User: The target is a bacterial ribosomal subunit interface protein.

Target sequence: MQIIIKGLKGFNVYKETESYILKKFQKFEKMVKEPAILELTLAHTHASKQTIDKVIHLTFTMPGLKKSEHLEEISIHFEESVDLLQERFENFLRRSKEKRIESARHPKKYYTAKRLEEEAGEI

Starting minibinder: SEFEYRQARLEVQRLMEARGYKRLSAREITRARERQGDRLIPKFRRVAAGLRAGTLTEADVRRIIAQ

Predicted starting complex, target first:
Amino acid sequence: MQIIIKGLKGFNVYKETESYILKKFQKFEKMVKEPAILELTLAHTHASKQTIDKVIHLTFTMPGLKKSEHLEEISIHFEESVDLLQERFENFLRRSKEKRIESARHPKKYYTAKRLEEEAGEI
Amino acid sequence: SEFEYRQARLEVQRLMEARGYKRLSAREITRARERQGDRLIPKFRRVAAGLRAGTLTEADVRRIIAQ
């Protein structure tokens, strides 16, 4: 899996933050189909006049996804935004795997055959 | 909405840090949202009000959010 970490409009991403992201997302390398691309874009936002919020936008693509996945989290610290994104991304990957397994076990022709049996009054 | 949820959560986390309390973890937040859904939004707002008023301890906040 290719992991891309960048700042929005040239925002400088600290090495400590970059290392934390790589550490927290490294475990997903075995859960994706190649070629897979995970992109995290870090930004500051001024939601109020005295506070700076830490926003991370996550974009993910791999073979078998119809659409890229987009997640966004905001917190007072980048590490918290990373932790929240890790939880959501893990849940996304689990749900995607469960859908693939279910589709492989229940092809449309099996469903159609079962329905025809029910219409014949064998329920 | 997702925007309302994130704003309410963010307000609580700011108030927790301002009082020197340990912020709610990503695991605590994720579990609470899975169990409570949109009911968590007004709960965060009530917790924020209690923190501003100084009527809630750190333990009170964690108990309320976990329910």

Reply: All structures and binding effects here are model predictions, so experiments might show something different.

User: What does R23L do to the binder?

Reply: Predicted binding is much stronger, and this mutant becomes the current lead. The binder's Arg23, in a loop, lies against the target's Ile76 and His77, hydrogen-bonds to His77 and forms a salt bridge with Glu80. Leu23 gives up those polar bonds and rests against Ile76 and Glu80. A compact hydrophobic side chain may suit Ile76 better than a long, charged one that is costly to shield from water.

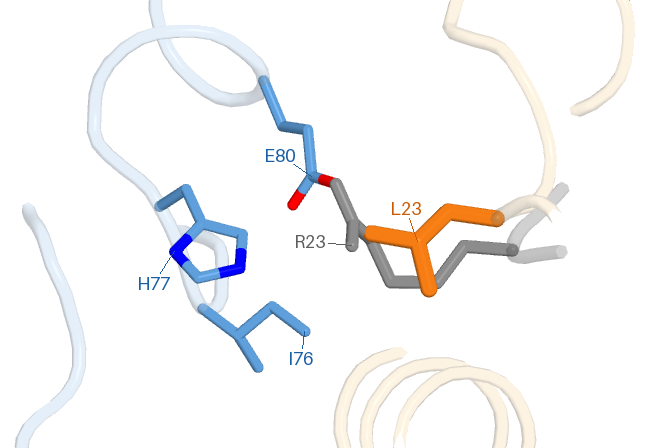
R23L beside the target's Ile76, His77 and Glu80, with the old side chain in gray, the new one in orange and target residues in blue. Throughout, dashed lines are the polar contacts of just the one model drawn; some don't hold up in repeat predictions, and the text doesn't count them.

User: What about E2D, at the start of the first helix?

Reply: It is a poorer predicted binder, so the R23L design stays. Neither the current lead's Glu2 nor the shorter Asp2 holds a steady contact with the target, which leaves the loss unexplained by the interface.

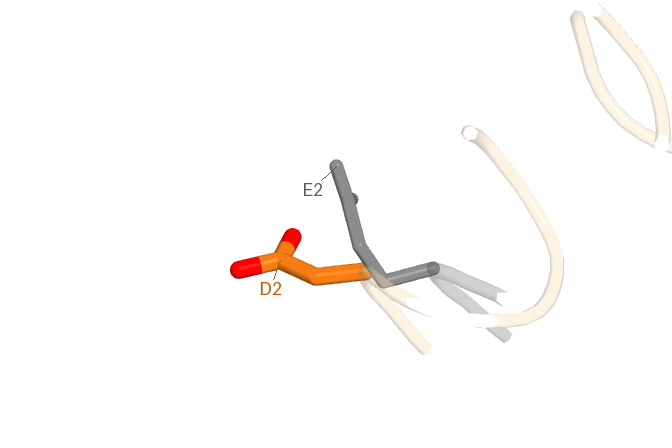
E2D, with no target residue near enough to draw.

User: How does R14F/E17V fare, further along that helix?

Reply: It brings a large predicted loss and is dropped. In the current lead, Arg14 touches the target's Thr51 and pairs with Asp53, while Glu17 touches Ile76 and hydrogen-bonds to His77. Phenylalanine and valine cannot make those polar bonds, which may matter, but the mutant has no reliable modelled position on the target, and the two effects cannot be separated.

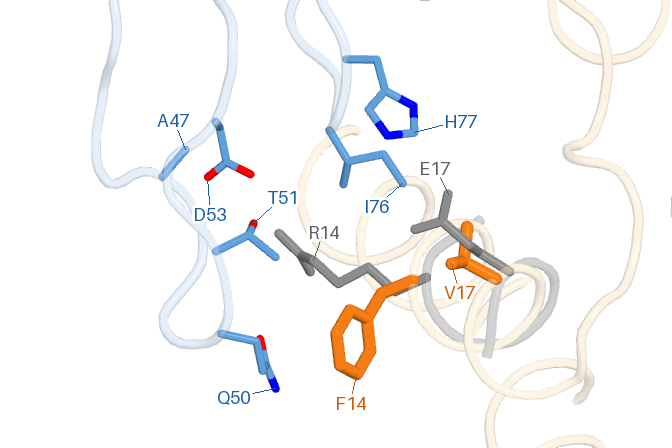
R14F/E17V near the target's Thr51, Asp53, Ile76 and His77.

User: And P42E, in the third helix?

Reply: Predicted binding is essentially unchanged, and the current lead keeps its proline. Neither Pro42 nor Glu42 engages the target consistently, so the added charge has no evident partner there.

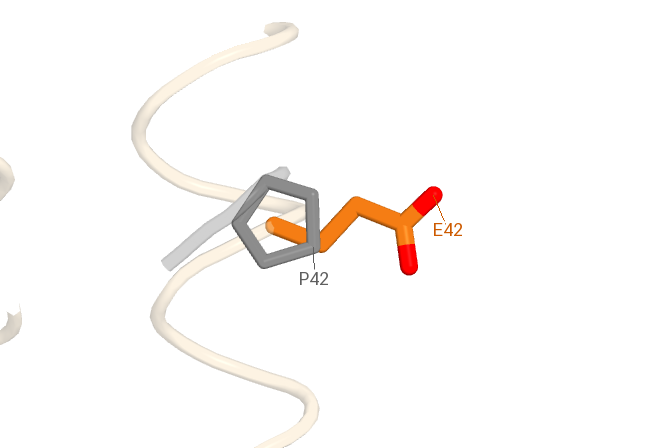
P42E, with no target residue within drawing range.

User: What happens with E17I/A26W?

Reply: This is a far poorer predicted binder, and it is set aside. Isoleucine cannot replace the hydrogen bond from the binder's Glu17 to the target's His77. Ala26, in the binder's second helix, sits against the target's Asp83 and Leu84, where tryptophan may be too bulky. Either could contribute, and the mutant's placement is too uncertain to show new contacts.

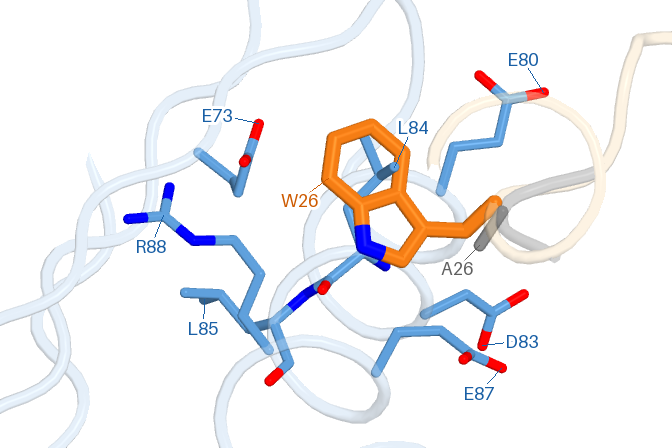
A26W laid onto the earlier design's pose, near the target's Asp83, Leu84 and Glu87.

User: What does E17T do alone?

Reply: Predicted binding is much weaker, so Glu17 stays. The binder's glutamate reaches both Ile76 and His77 on the target, whereas Thr17 only grazes Ile76 and loses the hydrogen bond. Threonine, valine and isoleucine are all shorter, uncharged and branched near the backbone, so reach, charge or helix stability could underlie the losses in all three mutants.

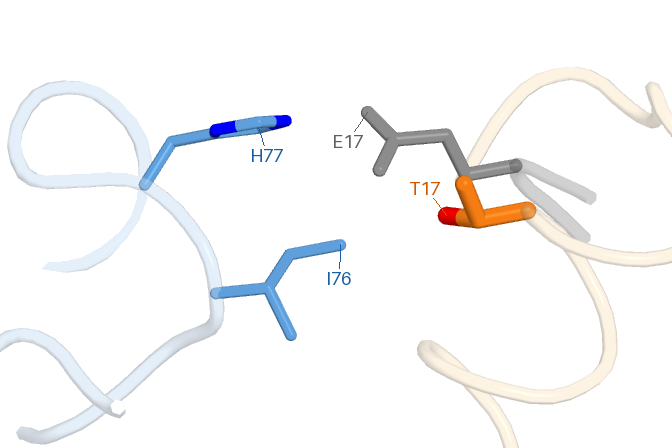
E17T beside the target's Ile76 and His77.

User: How about E4A/L10Q, both in the first helix?

Reply: The pair gives a predicted gain and joins R23L in the current lead. Binder position 4 has no steady target contact with either residue. Leu10 lies against the target's Asp53, Ile74 and Ser75, while Gln10 settles against Ile52 and Ile76, and the whole binder shifts.

The binder's Arg9 gains a hydrogen bond to the target's Ser75, and its Arg27 nestles against Glu87, though also near the like-charged Lys27. Meanwhile, the binder's Arg14 loses Thr51 and Asp53, and its Glu17 leaves Ile76. The new seating plausibly helps, but this mutant cannot divide the credit between the substitutions.

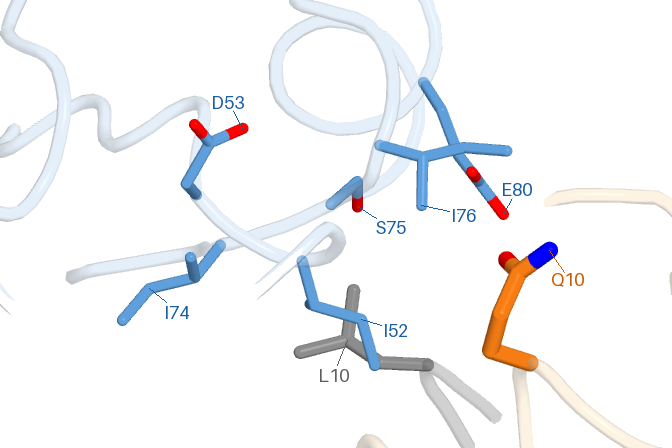
L10Q among the target's Ile52, Asp53, Ile74, Ser75 and Ile76.

User: What comes of F3Y/A26F?

Reply: A large predicted loss, so neither is kept. The binder's Phe3 only brushes the target's Gln50, and tyrosine adds just a hydroxyl. Phenylalanine at 26 puts a ring where a methyl group meets the target's Asp83 and Leu84. Crowding there seems the likelier cause, although the substitutions come together and no dependable pose emerges.

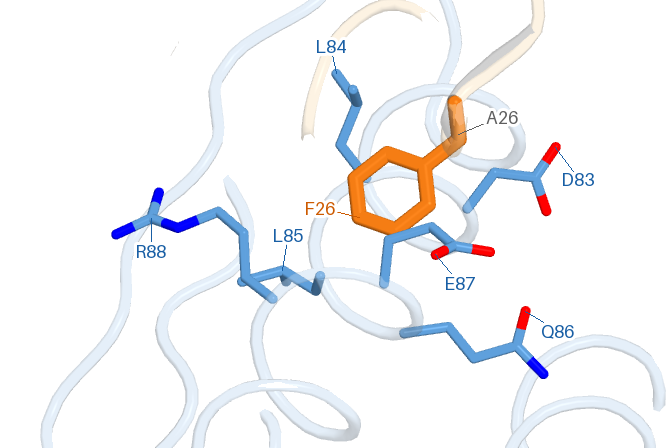
A26F placed on the earlier design's pose, near the target's Asp83, Leu84 and Glu87.

User: And Q10L/E34Q?

Reply: Predicted binding is weaker, and the current lead stands. Leu10 moves back from the target's Ile52 and Ile76 to Asp53, Ile74 and Ser75. The binder shifts, restoring its Arg14 contacts but breaking the hydrogen bond from its Arg9 to Ser75. In the binder's second helix, Glu34 hydrogen-bonds to the target's Asn91 and forms a salt bridge with Arg95, whereas neutral Gln34 hardly reaches Asn91. Both changes could contribute.

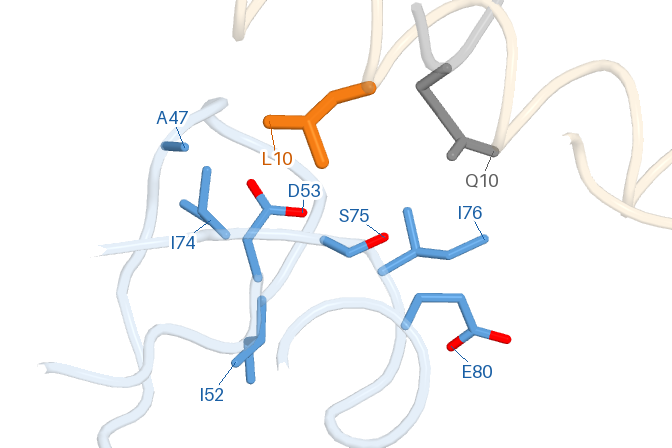
Q10L near the target's Ile52, Asp53, Ile74, Ser75 and Ile76.

User: What is the effect of R6V?

Reply: The mutant is a much poorer predicted binder, so Arg6 remains. This first-helix arginine hydrogen-bonds to the backbone of the target's Glu72 and leans on Ile74, both in a strand. Val6 keeps only the Ile74 contact. The binder's Arg9 also loses its bond to Ser75, and new hydrogen bonds from its Gln10 to Ser75 and Glu80 apparently fail to compensate. The site seems to need a long hydrogen-bond donor as well as hydrophobic contact.

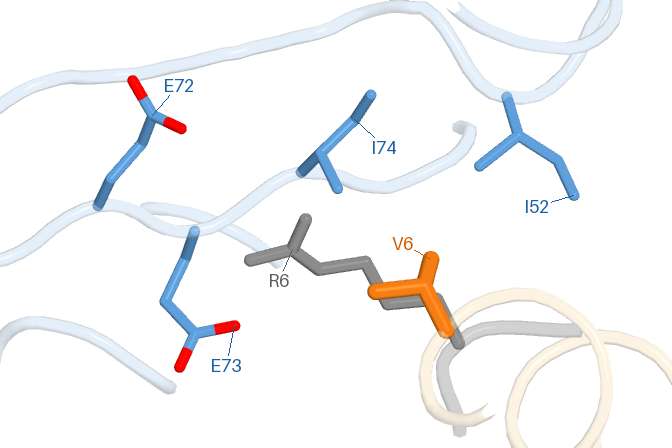
R6V beside the target's Ile52, Glu72, Glu73 and Ile74.

User: Does F3A change anything?

Reply: Predicted binding stays about level, and the substitution is not carried forward. Ala3 loses the ring's faint contact with the target's Gln50, while the binder's Thr30 and Glu34 pick up packing against the target's Arg88 and Asn91, respectively. The ring appears to contribute little.

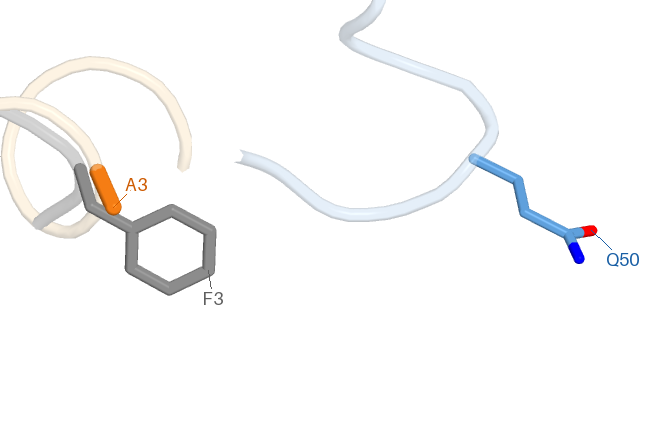
F3A near the target's Gln50.

User: What about Q10S/E34L?

Reply: Together they cause a large predicted loss and are discarded. Serine may be too short to match the reach of the binder's Gln10 to the target's Ile52 and Ile76, and leucine cannot form Glu34's polar bonds with the target's Asn91 and Arg95. The mutant cannot be placed with confidence, and neither substitution can be singled out.

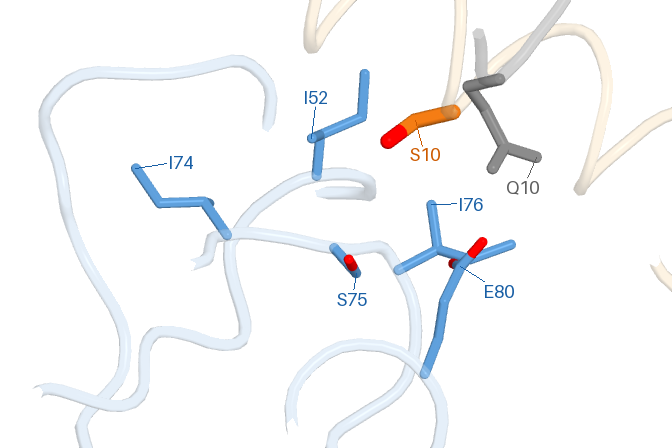
Q10S near the target's Ile52, Ser75 and Ile76.

User: And E34W by itself?

Reply: Predicted binding is far weaker, so the current lead keeps Glu34. Tryptophan replaces the carboxylate that engages the target's Asn91 and Arg95 with a large, uncharged ring system. No trustworthy pose results, but the single substitution does implicate this position. Lost charge pairing would also fit the glutamine and leucine mutants, and bulk may add to the cost here.

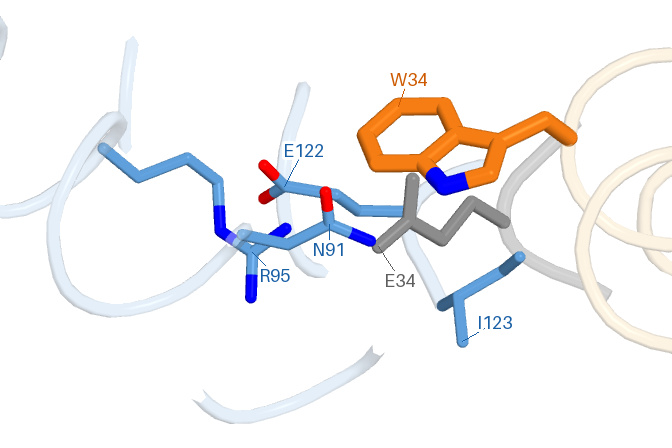
E34W near the target's Asn91, Arg95, Glu122 and Ile123.

User: How does Q10L/T30F compare?

Reply: It is a poorer predicted binder than the current lead, which is retained. In the binder's second helix, Thr30 touches the target's Glu87, and Phe30 extends that contact to Asn91. Leu10 again trades the target's Ile52 and Ile76 for Asp53, Ile74 and Ser75. As the binder shifts, its Arg14 regains Thr51 and Asp53, but its Arg9 loses Ser75 and its Arg27 no longer rests against Glu87. A similar shift in both Q10L mutants points toward position 10, though neither isolates it.

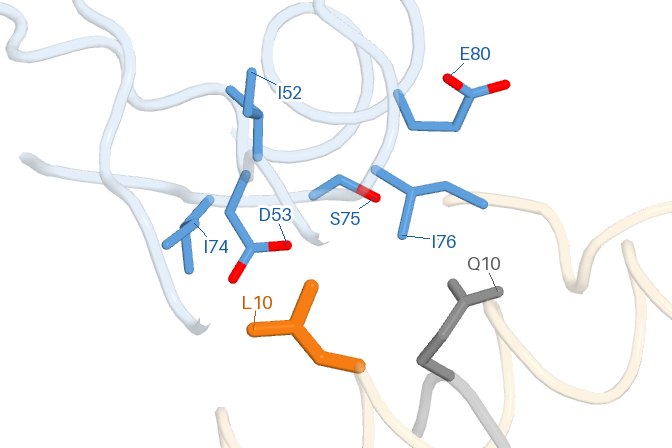
Q10L among the target's Ile52, Asp53, Ile74, Ser75 and Ile76.

User: What does Q10R do?

Reply: It produces a large predicted loss, and Gln10 stays. The binder's Arg10 keeps the target's Ile76 but leaves Ile52, touches Ala47, hydrogen-bonds to Thr51 and forms a salt bridge with Asp53. The binder moves, breaking the bonds from its Arg9 to Ser75 and from its Glu34 to Arg95. Attractive local bonds seem to come at the expense of the fit elsewhere.

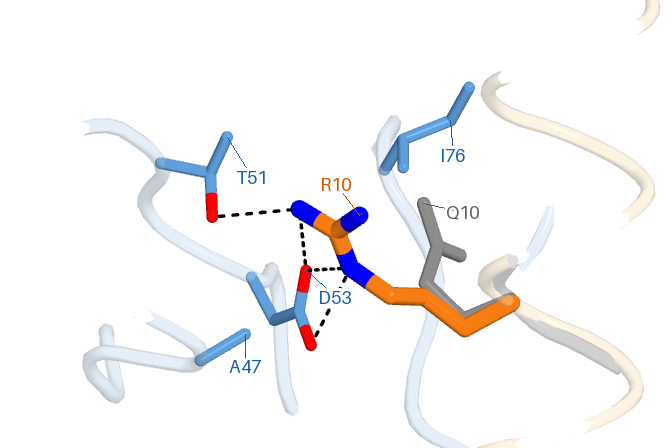
Q10R with the old binder laid onto the new pose, near the target's Ala47, Thr51, Asp53 and Ile76.

User: What about A26H?

Reply: Predicted binding is much weaker, so the substitution is not adopted. The binder's Ala26 fits against Asp83 and Leu84 on a target helix, while the histidine mutant has no convincing pose. With only this residue changed, the result strengthens the inference from tryptophan and phenylalanine that there is too little room for a ring.

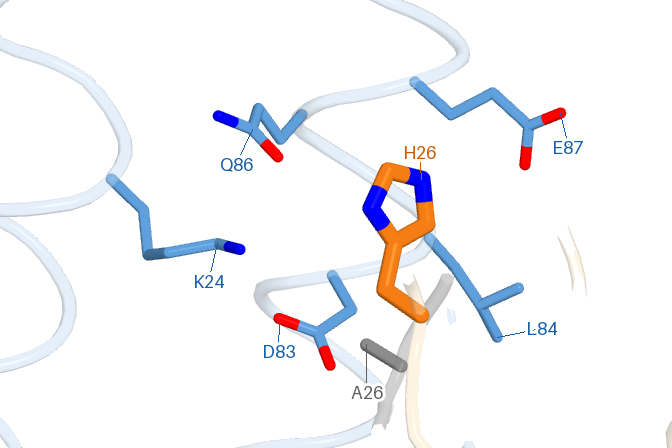
A26H near the target's Asp83, Leu84 and Glu87.

User: And R27Q/E34K, both in the second helix?

Reply: This mutant is a far poorer predicted binder and is left behind. Glutamine removes the salt bridge from the binder's Arg27 to the target's Glu87, though it should also ease repulsion from the target's Lys27. Lysine at 34 puts a positive charge where glutamate pairs with the target's Arg95. Losing both salt bridges could explain the result, but the mutant's placement is unresolved and their separate costs are unknown.

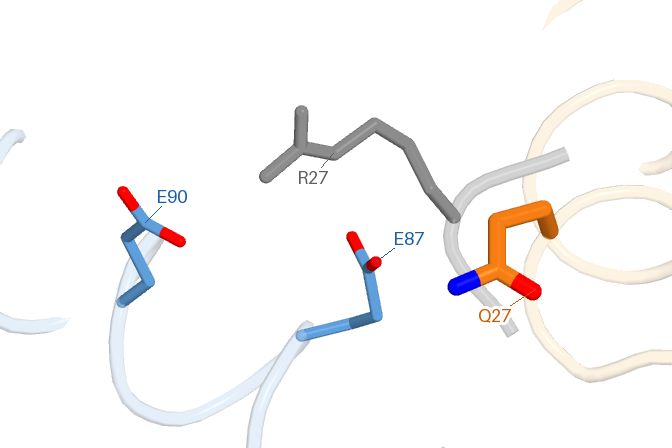
R27Q near the target's Glu87 and Glu90.

User: How does A26M fare?

Reply: The predicted loss is large, and the current lead keeps Ala26. Methionine is flexible and hydrophobic, so it might seem a good partner for the target's Leu84, yet no reliable pose replaces alanine's fit against Asp83 and Leu84. Size, more than ring shape or polarity, is the likely problem shared by the replacements at this position.

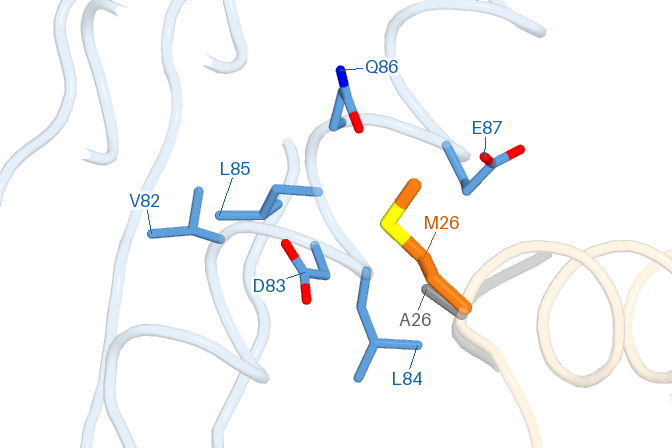
A26M overlaid on the earlier design's pose, near the target's Asp83, Leu84 and Glu87.

User: Which design is best overall, and what does this target want from a binder?

Reply: The best carries E4A/L10Q/R23L. It is a far better predicted binder than the starting design, with a confidently modelled interface.

Its sequence is: SEFAYRQARQEVQRLMEARGYKLLSAREITRARERQGDRLIPKFRRVAAGLRAGTLTEADVRRIIAQ

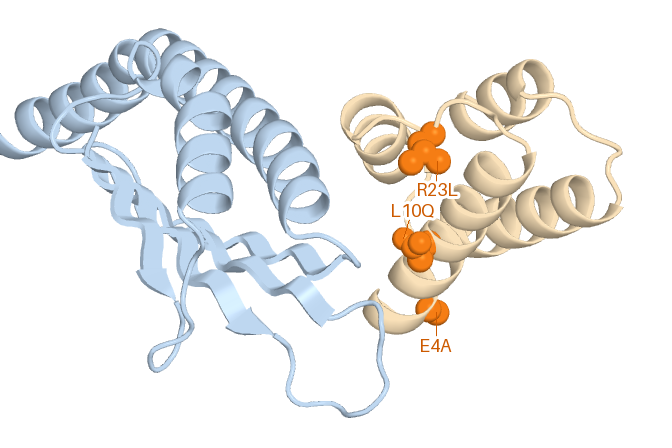
The whole final complex, with the target in pale blue, the binder in pale orange and side chains that differ from the start as orange spheres.

The predictions favor a binder that grips two neighbouring surfaces. Along the target's strand from Glu72 to Ser75, they favor long hydrogen-bond donors from the first helix. The binder's Arg6 bonds to the Glu72 backbone, and its Arg9, itself untested, engages Glu73, the Ile74 backbone and Ser75. At binder position 10, they favor a neutral, medium-length glutamine against the target's Ile52 and Ile76.

Against the target's helix, they favor a small alanine at binder position 26, beside Asp83 and Leu84, and glutamate at 34, facing Asn91 and Arg95. The binder's Ile29 on Leu84, and its Arg27 and Thr30 on Glu87, complete that surface, though none is tested alone. Leucine at 23 and glutamate at 17 are also preferred on the evidence of earlier mutants, although neither is among the final modelled contacts.

The predictions argue against bulk at binder position 26, against losing the negative charge at 34, and against short, branched residues at 6 or 17. They also disfavor arginine at 10, whose new salt bridge comes with a shifted pose and broken bonds elsewhere.